Reshaping a minibinder against a DUF4440 protein

The target was a DUF4440 domain-containing protein from Actinomycetes, with this sequence: MDTETGTRTHAADLEAIRAVVATVERSQQRKDPDAFLALFRPDAVWTTAHGKVLIGLDAISAFTRTVLPAADWSGQVTYEVAHVLFIRPDVAAVKIRQRYLAPDEESEGAPLYVMSRDDDGRWLLTAGQNTEVVES

Its binding site combined a largely hydrophobic helical surface, including Phe63, Thr66 and Val67, with a loop carrying His50 and strands bearing Lys52, Gln98, Tyr100 and Glu105.

The binder, which met this site with its first and third helices and a short tail, began as these 63 residues: SLIERMAEYAREMLRYELRRAERHGTPEEREVLARFERGLDSGRPSEEELREMLAYLLRYIFA

Predicted structure:
Amino acid sequence: MDTETGTRTHAADLEAIRAVVATVERSQQRKDPDAFLALFRPDAVWTTAHGKVLIGLDAISAFTRTVLPAADWSGQVTYEVAHVLFIRPDVAAVKIRQRYLAPDEESEGAPLYVMSRDDDGRWLLTAGQNTEVVES
Amino acid sequence: SLIERMAEYAREMLRYELRRAERHGTPEEREVLARFERGLDSGRPSEEELREMLAYLLRYIFA
């Protein structure tokens, strides 16, 4: 427990976390449920921006496999990591700026992901909550 | 079945969006949502209709 106190850098973990978010982005752009679902812990919890609560990967999978292939939006969805807060060396809160951009339309989400590093050293989606950003 | 799940999820998303649109929607948005509601209430929306609804309802909120 004394291995991480001297440097304050999380460079490898940050790179891994950003790679997971980049994979989320690609999976959504390509409408690829397998790529998306591979990023989850089996016991993950998720809430969509519409307030649908999905407990466990089975529920997340059923929802994702039903809705993601049907998504036929004309714009681009992007995910930018806005901030990473390490709660523990192996647990992070990840704030994301999600944008949907189309010629006559744009919208923004502000999801919070909780990610954790497993015994194999892989960062996985553990919890997620999306929130729509509305104009003030 | 897939069609039944699509319809179930479309109804749930639509219920949320209808409430939001009452307070903050444009007339055009409310008209589109009302059309989707009528399609779901007809009881037998086609897969193509459900894909249109899901595509519209998911445009910013999937992950």

All structures and outcomes described here were computed, so they are plausible predictions that no experiment has checked. Each design swapped binder residues in the baseline, meaning the best design up to that point.

The first swap was Y9L. The binder's Tyr9, in the first helix, lay against the target's Lys52, Phe63, Thr66 and Val67. This design ranked worse than the start and could not be placed on the target with confidence. Leucine probably lacked the reach and flat surface to cover that patch.

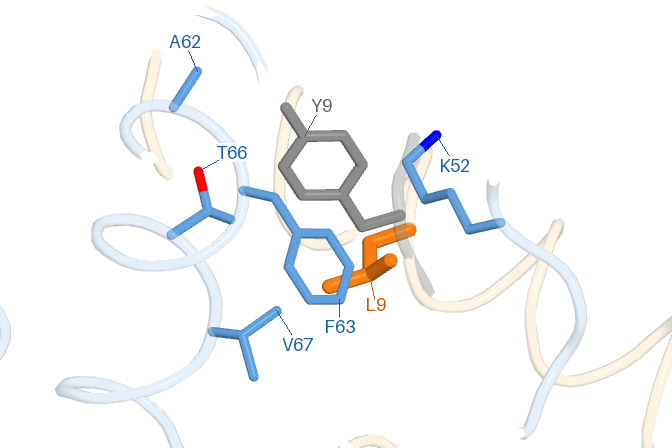
Y9L is shown with the old side chain in gray, the new one in orange, and target residues including Lys52, Phe63, Thr66 and Val67 in blue. Each close-up shows one of several predicted models, with close polar atoms joined by dashes; the text goes by what most predictions agree on, which may be fewer bonds.

Next came L57A+I61G. Leu57, in the binder's third helix, only grazed target His50, while Ile61 in its tail brushed target Ala49, Gln98 and Asn130. The pair ranked better and became the baseline. The backbone of Ala57 now hydrogen-bonded to His50, Gly61 kept only light contacts, and binder Phe62 reached target Leu68. Shedding underused bulk may have let the chain settle closer, though neither swap was tested alone.

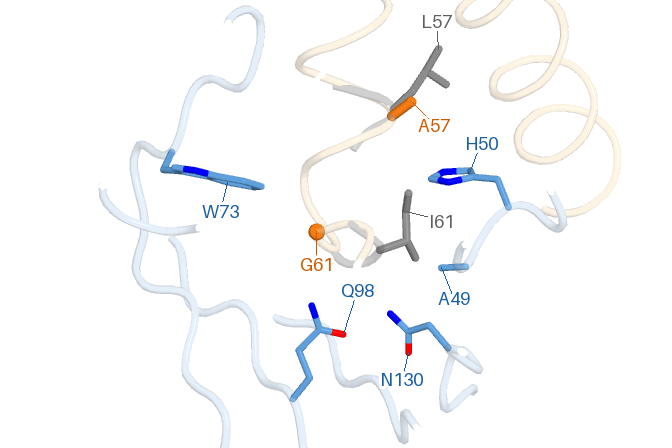
L57A+I61G is shown with target Ala49, His50, Trp73, Gln98 and Asn130.

In M13S+A55V, the binder gave up Met13, which rested on target His50 and Phe63 from the first helix, and Ala55, which skimmed target Ala70 and Asp72 from the third. It was predicted to bind far worse. No reliable complex emerged, so lost methionine packing and crowding by valine both remained possible causes.

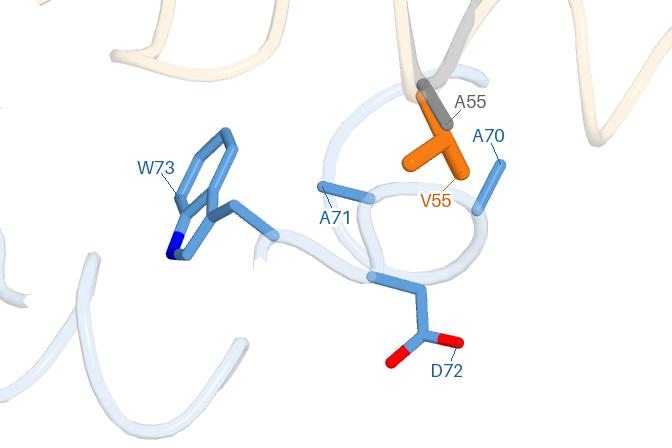
A55V is shown beside target Ala70, Ala71, Asp72 and Trp73.

Y9A+A63V changed the tyrosine spanning the target helix and the binder's terminal Ala63, which touched target Gln28, Phe36 and Tyr79 and made a backbone hydrogen bond to Tyr113. The design ranked worse. Ala9 scarcely reached target Val67, and Val63 kept only Phe36. Losing the aromatic ring was a likely cause, given Y9L, but valine may have contributed.

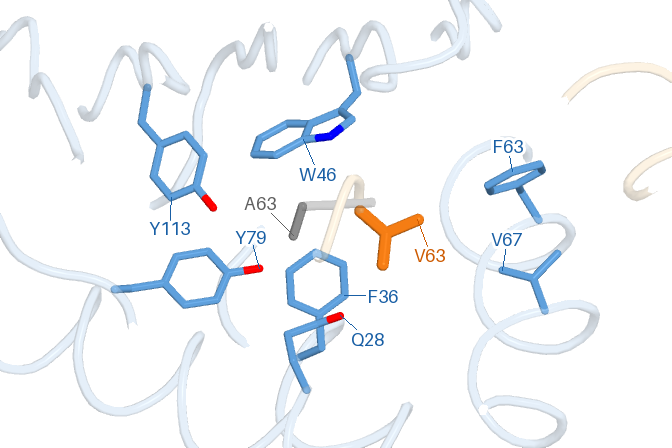
A63V is shown among target residues including Gln28, Phe36, Tyr79 and Tyr113.

M13S was then made alone, replacing the methionine on target His50 and Phe63. A far weaker binder was expected. Serine still touched His50 and even hydrogen-bonded to it, but Phe63 was out of reach, and binder Leu54 and Leu58 lost target Ala70 and Ala71. A polar bond apparently could not replace the hydrophobic packing.

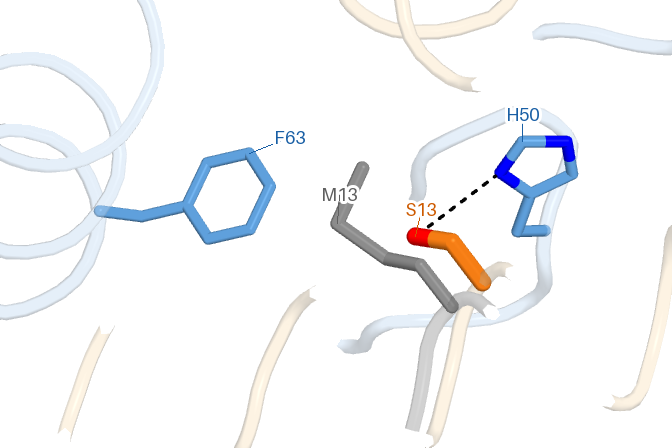
M13S is shown with target His50 and Phe63.

M13F put an aromatic ring where that same methionine met target His50 and Phe63. It ranked worse. Phenylalanine kept both partners, and binder Ala55 gained target Asp72, but binder Leu58 came off target Ala71. Hydrophobicity alone seemed insufficient: a flexible methionine may fit where a rigid ring disturbs neighboring contacts.

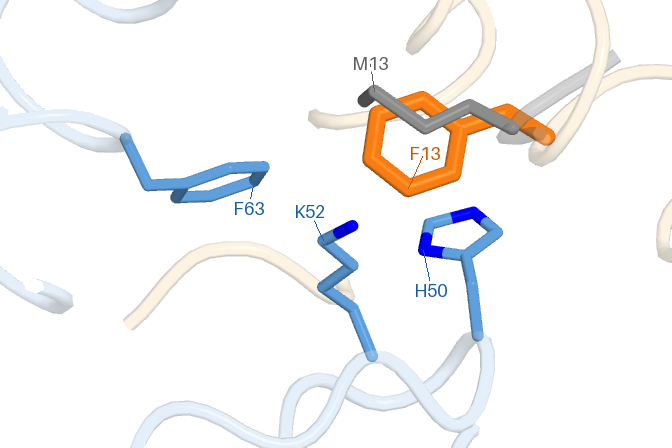
M13F is shown with target His50, Lys52 and Phe63.

A63I returned to the binder's terminal alanine, which sat against target Gln28, Phe36 and Tyr79. This design was predicted to bind better and became the baseline. Ile63 nestled against target Gln28, Phe63 and Leu68, while its backbone hydrogen-bonded to Asn130 and the backbone of Ala49. Binder Phe62 moved from the target helix to Gln98, Ser107 and Glu108. The larger aliphatic group probably claimed the hydrophobic surface and reseated the tail.

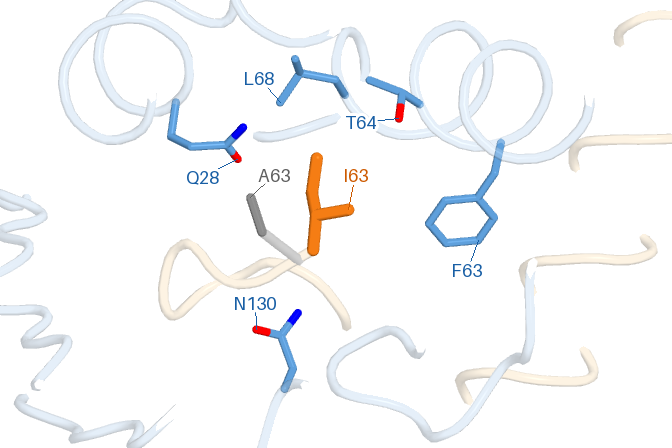
A63I is shown near target Gln28, Phe63, Leu68 and Asn130, with the old binder overlaid on the new pose.

L2S+E12D altered the binder's first helix, where Leu2 lightly touched target Thr66 and Glu12 formed a salt bridge with target Lys52. The ranking was essentially unchanged, and the baseline stayed. Ser2 had no stable partner, Asp12 kept the bridge, and binder Glu8 added another to Lys52, while binder Arg5 lost its hydrogen bond to Thr66. At position 12, charge seemed to matter more than length.

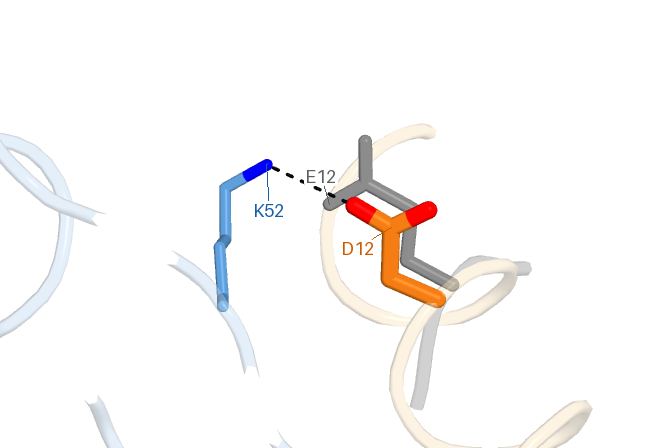
E12D is shown with target Lys52.

R5H+G61Y replaced the binder's Arg5, hydrogen-bonded to target Thr66, and Gly61, loosely neighboring target Trp73, Val77, Tyr79 and Tyr100. The result was expected to be a weaker binder. His5 lost the bond. Tyr61 found target Ala49, His50 and Glu132, but binder Ile63 lost its backbone link to Ala49. Either the shorter histidine or the rearranged tail could have been responsible.

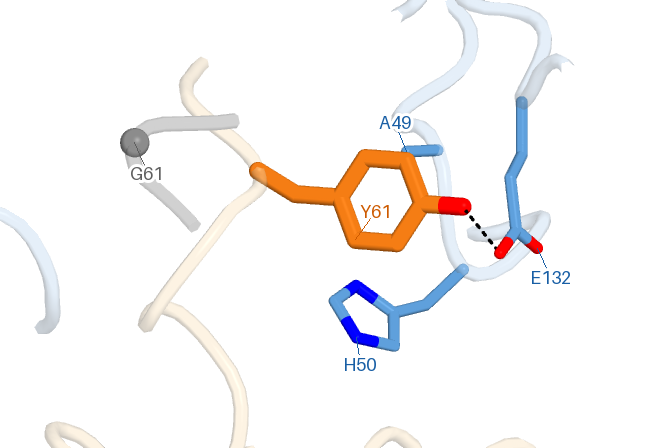
G61Y is shown near target Ala49, His50 and Glu132, with the old binder overlaid on the new pose.

E17Q+A55I involved the binder's Glu17, hydrogen-bonded to target His50 from the first helix, and Ala55, in slight contact with target Ala70 and Asp72. It ranked far worse. Gln17 hardly met His50, whereas Ile55 pressed against target Ala70, Ala71 and Asp72, and the tail shifted. The histidine may prefer a charged acceptor, or the branched isoleucine may have displaced the third helix.

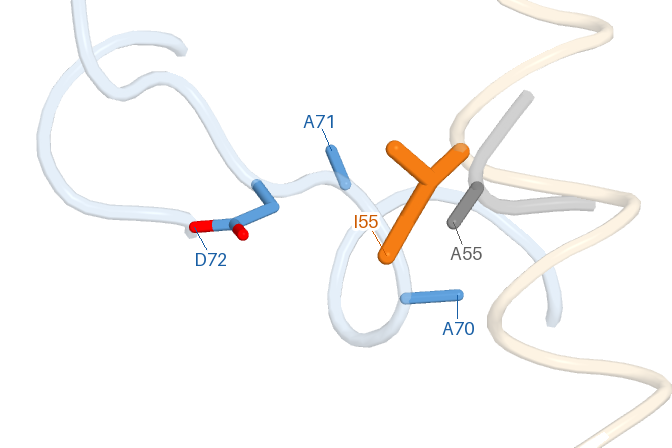
A55I is shown with target Ala70, Ala71 and Asp72.

R5Y changed only the first-helix arginine that bonded to target Thr66. Predicted binding was far worse, and no dependable bound arrangement was found. There were no contacts to explain this, although a ring might be unable to mimic arginine's long, flexible hydrogen-bond donor.

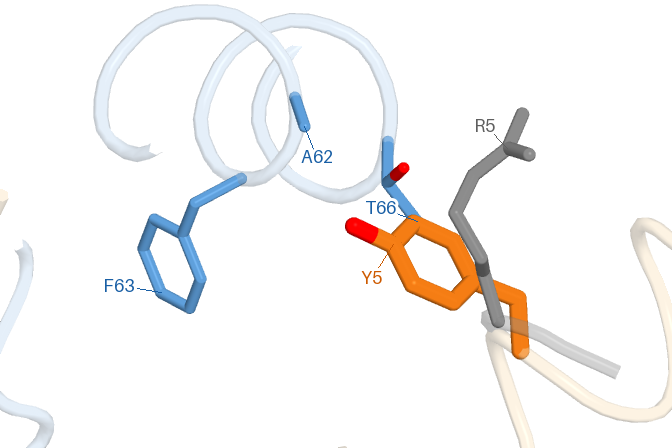
R5Y is shown with target Ala62, Phe63 and Thr66.

R59P moved to the binder's third helix, where Arg59 made glancing contact with target Trp73, Tyr100 and Glu105. This design ranked far worse. Proline lay against Tyr100, but binder Ala57 lost its bond to target His50, and binder Phe62 left target Gln98 and Ser107. With its constrained backbone and no amide hydrogen, proline probably distorted the end of the helix.

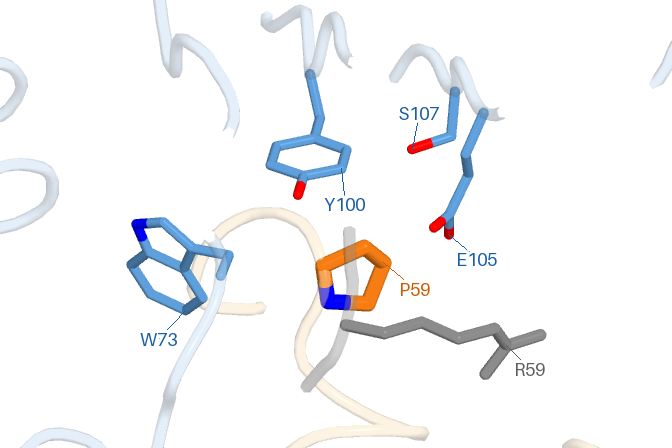
R59P is shown with target Trp73, Tyr100, Glu105 and Ser107.

R59D+F62Q swapped that same arginine along with the tail's Phe62, which rested on target Gln98, Ser107 and Glu108. It was expected to be a much weaker binder. Asp59 put a negative charge beside target Glu105. Gln62 hydrogen-bonded to target Ala49 and His50, but binder Ile63 and Ala57 lost their own bonds to those residues. Repulsion and the missing aromatic ring were both plausible costs.

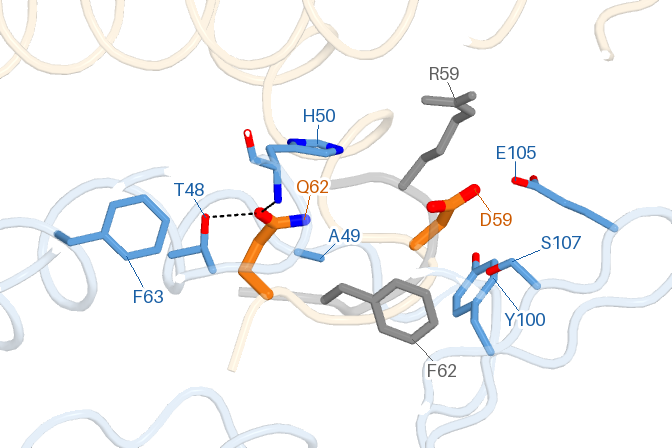
R59D+F62Q is shown with target residues including Ala49, His50, Tyr100 and Glu105.

Y9L was then repeated on the current baseline, where the tyrosine still covered target Lys52, Phe63, Thr66 and Val67. This time it ranked far worse, again without a trustworthy placement. The remodelled tail apparently could not make up for the lost ring.

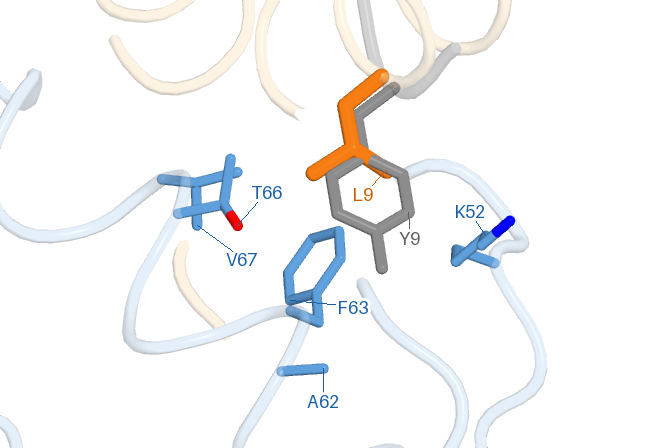
Y9L is shown with target Lys52, Ala62, Phe63, Thr66 and Val67.

Y60Q replaced the binder's Tyr60, which leaned on target Ser107 from the end of the third helix. It ranked better and was carried forward. Gln60 hydrogen-bonded to target Glu105, while binder Arg20 and Ala55 gained target Val134 and Ala71. The tail rearranged, with Ile63 giving up its bond to target Ala49. A slimmer polar side chain probably suited this polar edge, even though binder Glu17 now approached the like-charged target Glu132.

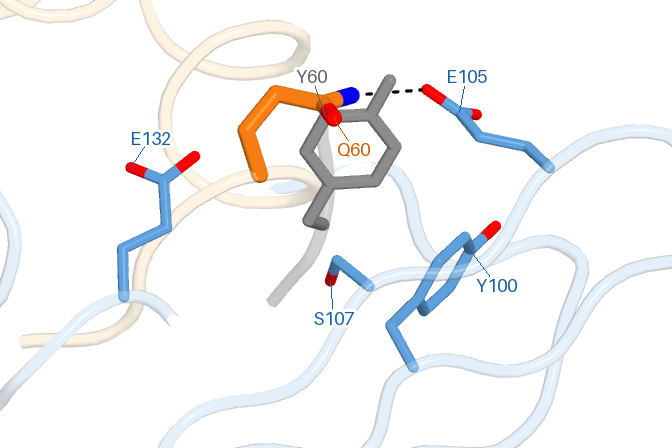
Y60Q is shown with target Tyr100, Glu105, Ser107 and Glu132.

I63M exchanged the binder's terminal isoleucine, by now surrounded by target Phe36, Phe63, Thr64, Val67 and Leu68. It was predicted to bind about equally well, so isoleucine stayed. Methionine kept most of those neighbors, reached target Gln28 and added a backbone hydrogen bond to Trp46. The pocket seemed to accept either sizeable hydrophobic group.

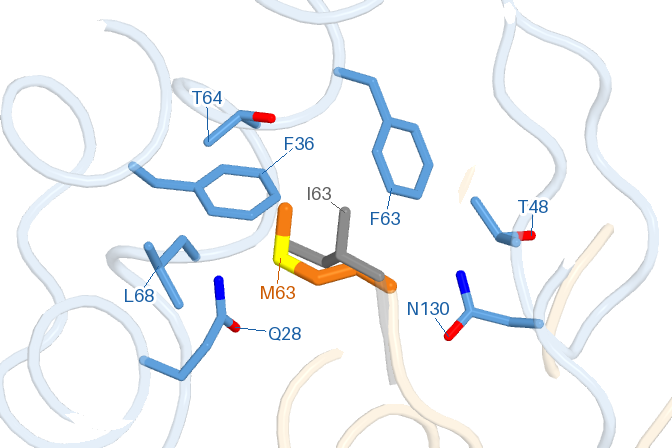
I63M is shown among target residues including Gln28, Phe36, Phe63 and Leu68.

H24Y changed His24 in the binder's first helix, which touched target Val134 and hydrogen-bonded to the backbone of Glu135. It ranked about level with the baseline and was not kept. Tyrosine lay against both residues without that bond, perhaps an even trade.

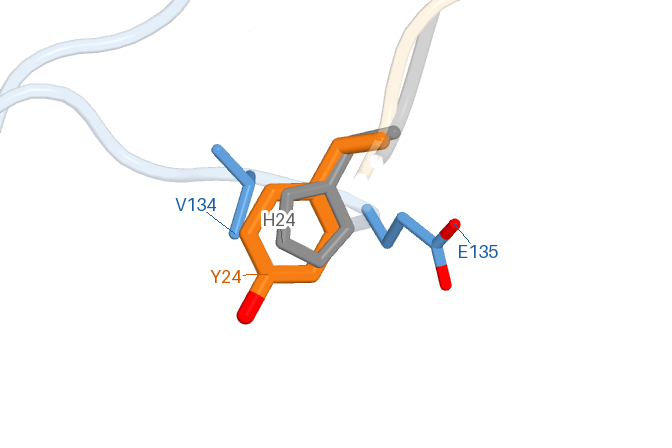
H24Y is shown with target Val134 and Glu135.

The best design overall carried L57A+Y60Q+I61G+A63I. It ranked far better than the start, had a confidently predicted interface, and read: SLIERMAEYAREMLRYELRRAERHGTPEEREVLARFERGLDSGRPSEEELREMLAYALRQGFI

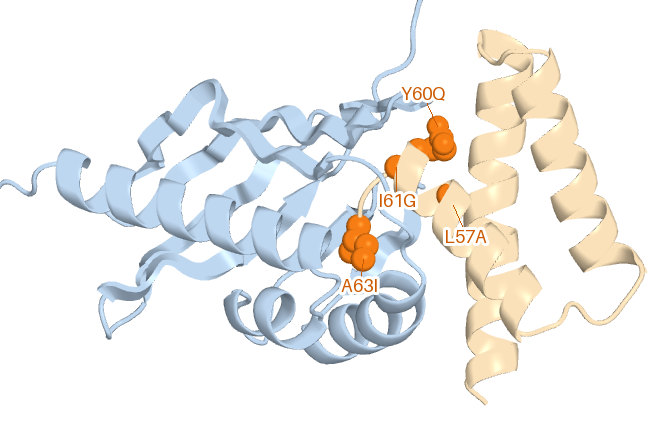
The whole final complex is shown with the target in pale blue, the binder in pale orange and the side chains changed from the start as orange spheres.

Taken together, the predictions favored a binder that kept the main contacts of its first helix: aromatic Tyr9 across the target helix, flexible, hydrophobic Met13 against target His50 and Phe63, and Arg5 near target Thr66. Either acidic residue at binder position 12 paired with target Lys52. Binder Glu17 on target His50 and a small residue at position 55 also looked worth keeping, though that evidence came from paired swaps.

At the binder's other end, the predictions favored small residues at 57 and 61, taken together, with arginine at 59 and glutamine at 60 facing target Glu105. Isoleucine or methionine at binder position 63 filled the pocket around target Phe36, Phe63 and Leu68. In the best design, binder Phe62 lay across the target strands around Tyr79 and Tyr100 and supplied the backbone bond to Ala49. The predictions argued against shrinking binder position 9, serine or phenylalanine at 13, tyrosine at 5, and proline or, less certainly, a negative charge at 59.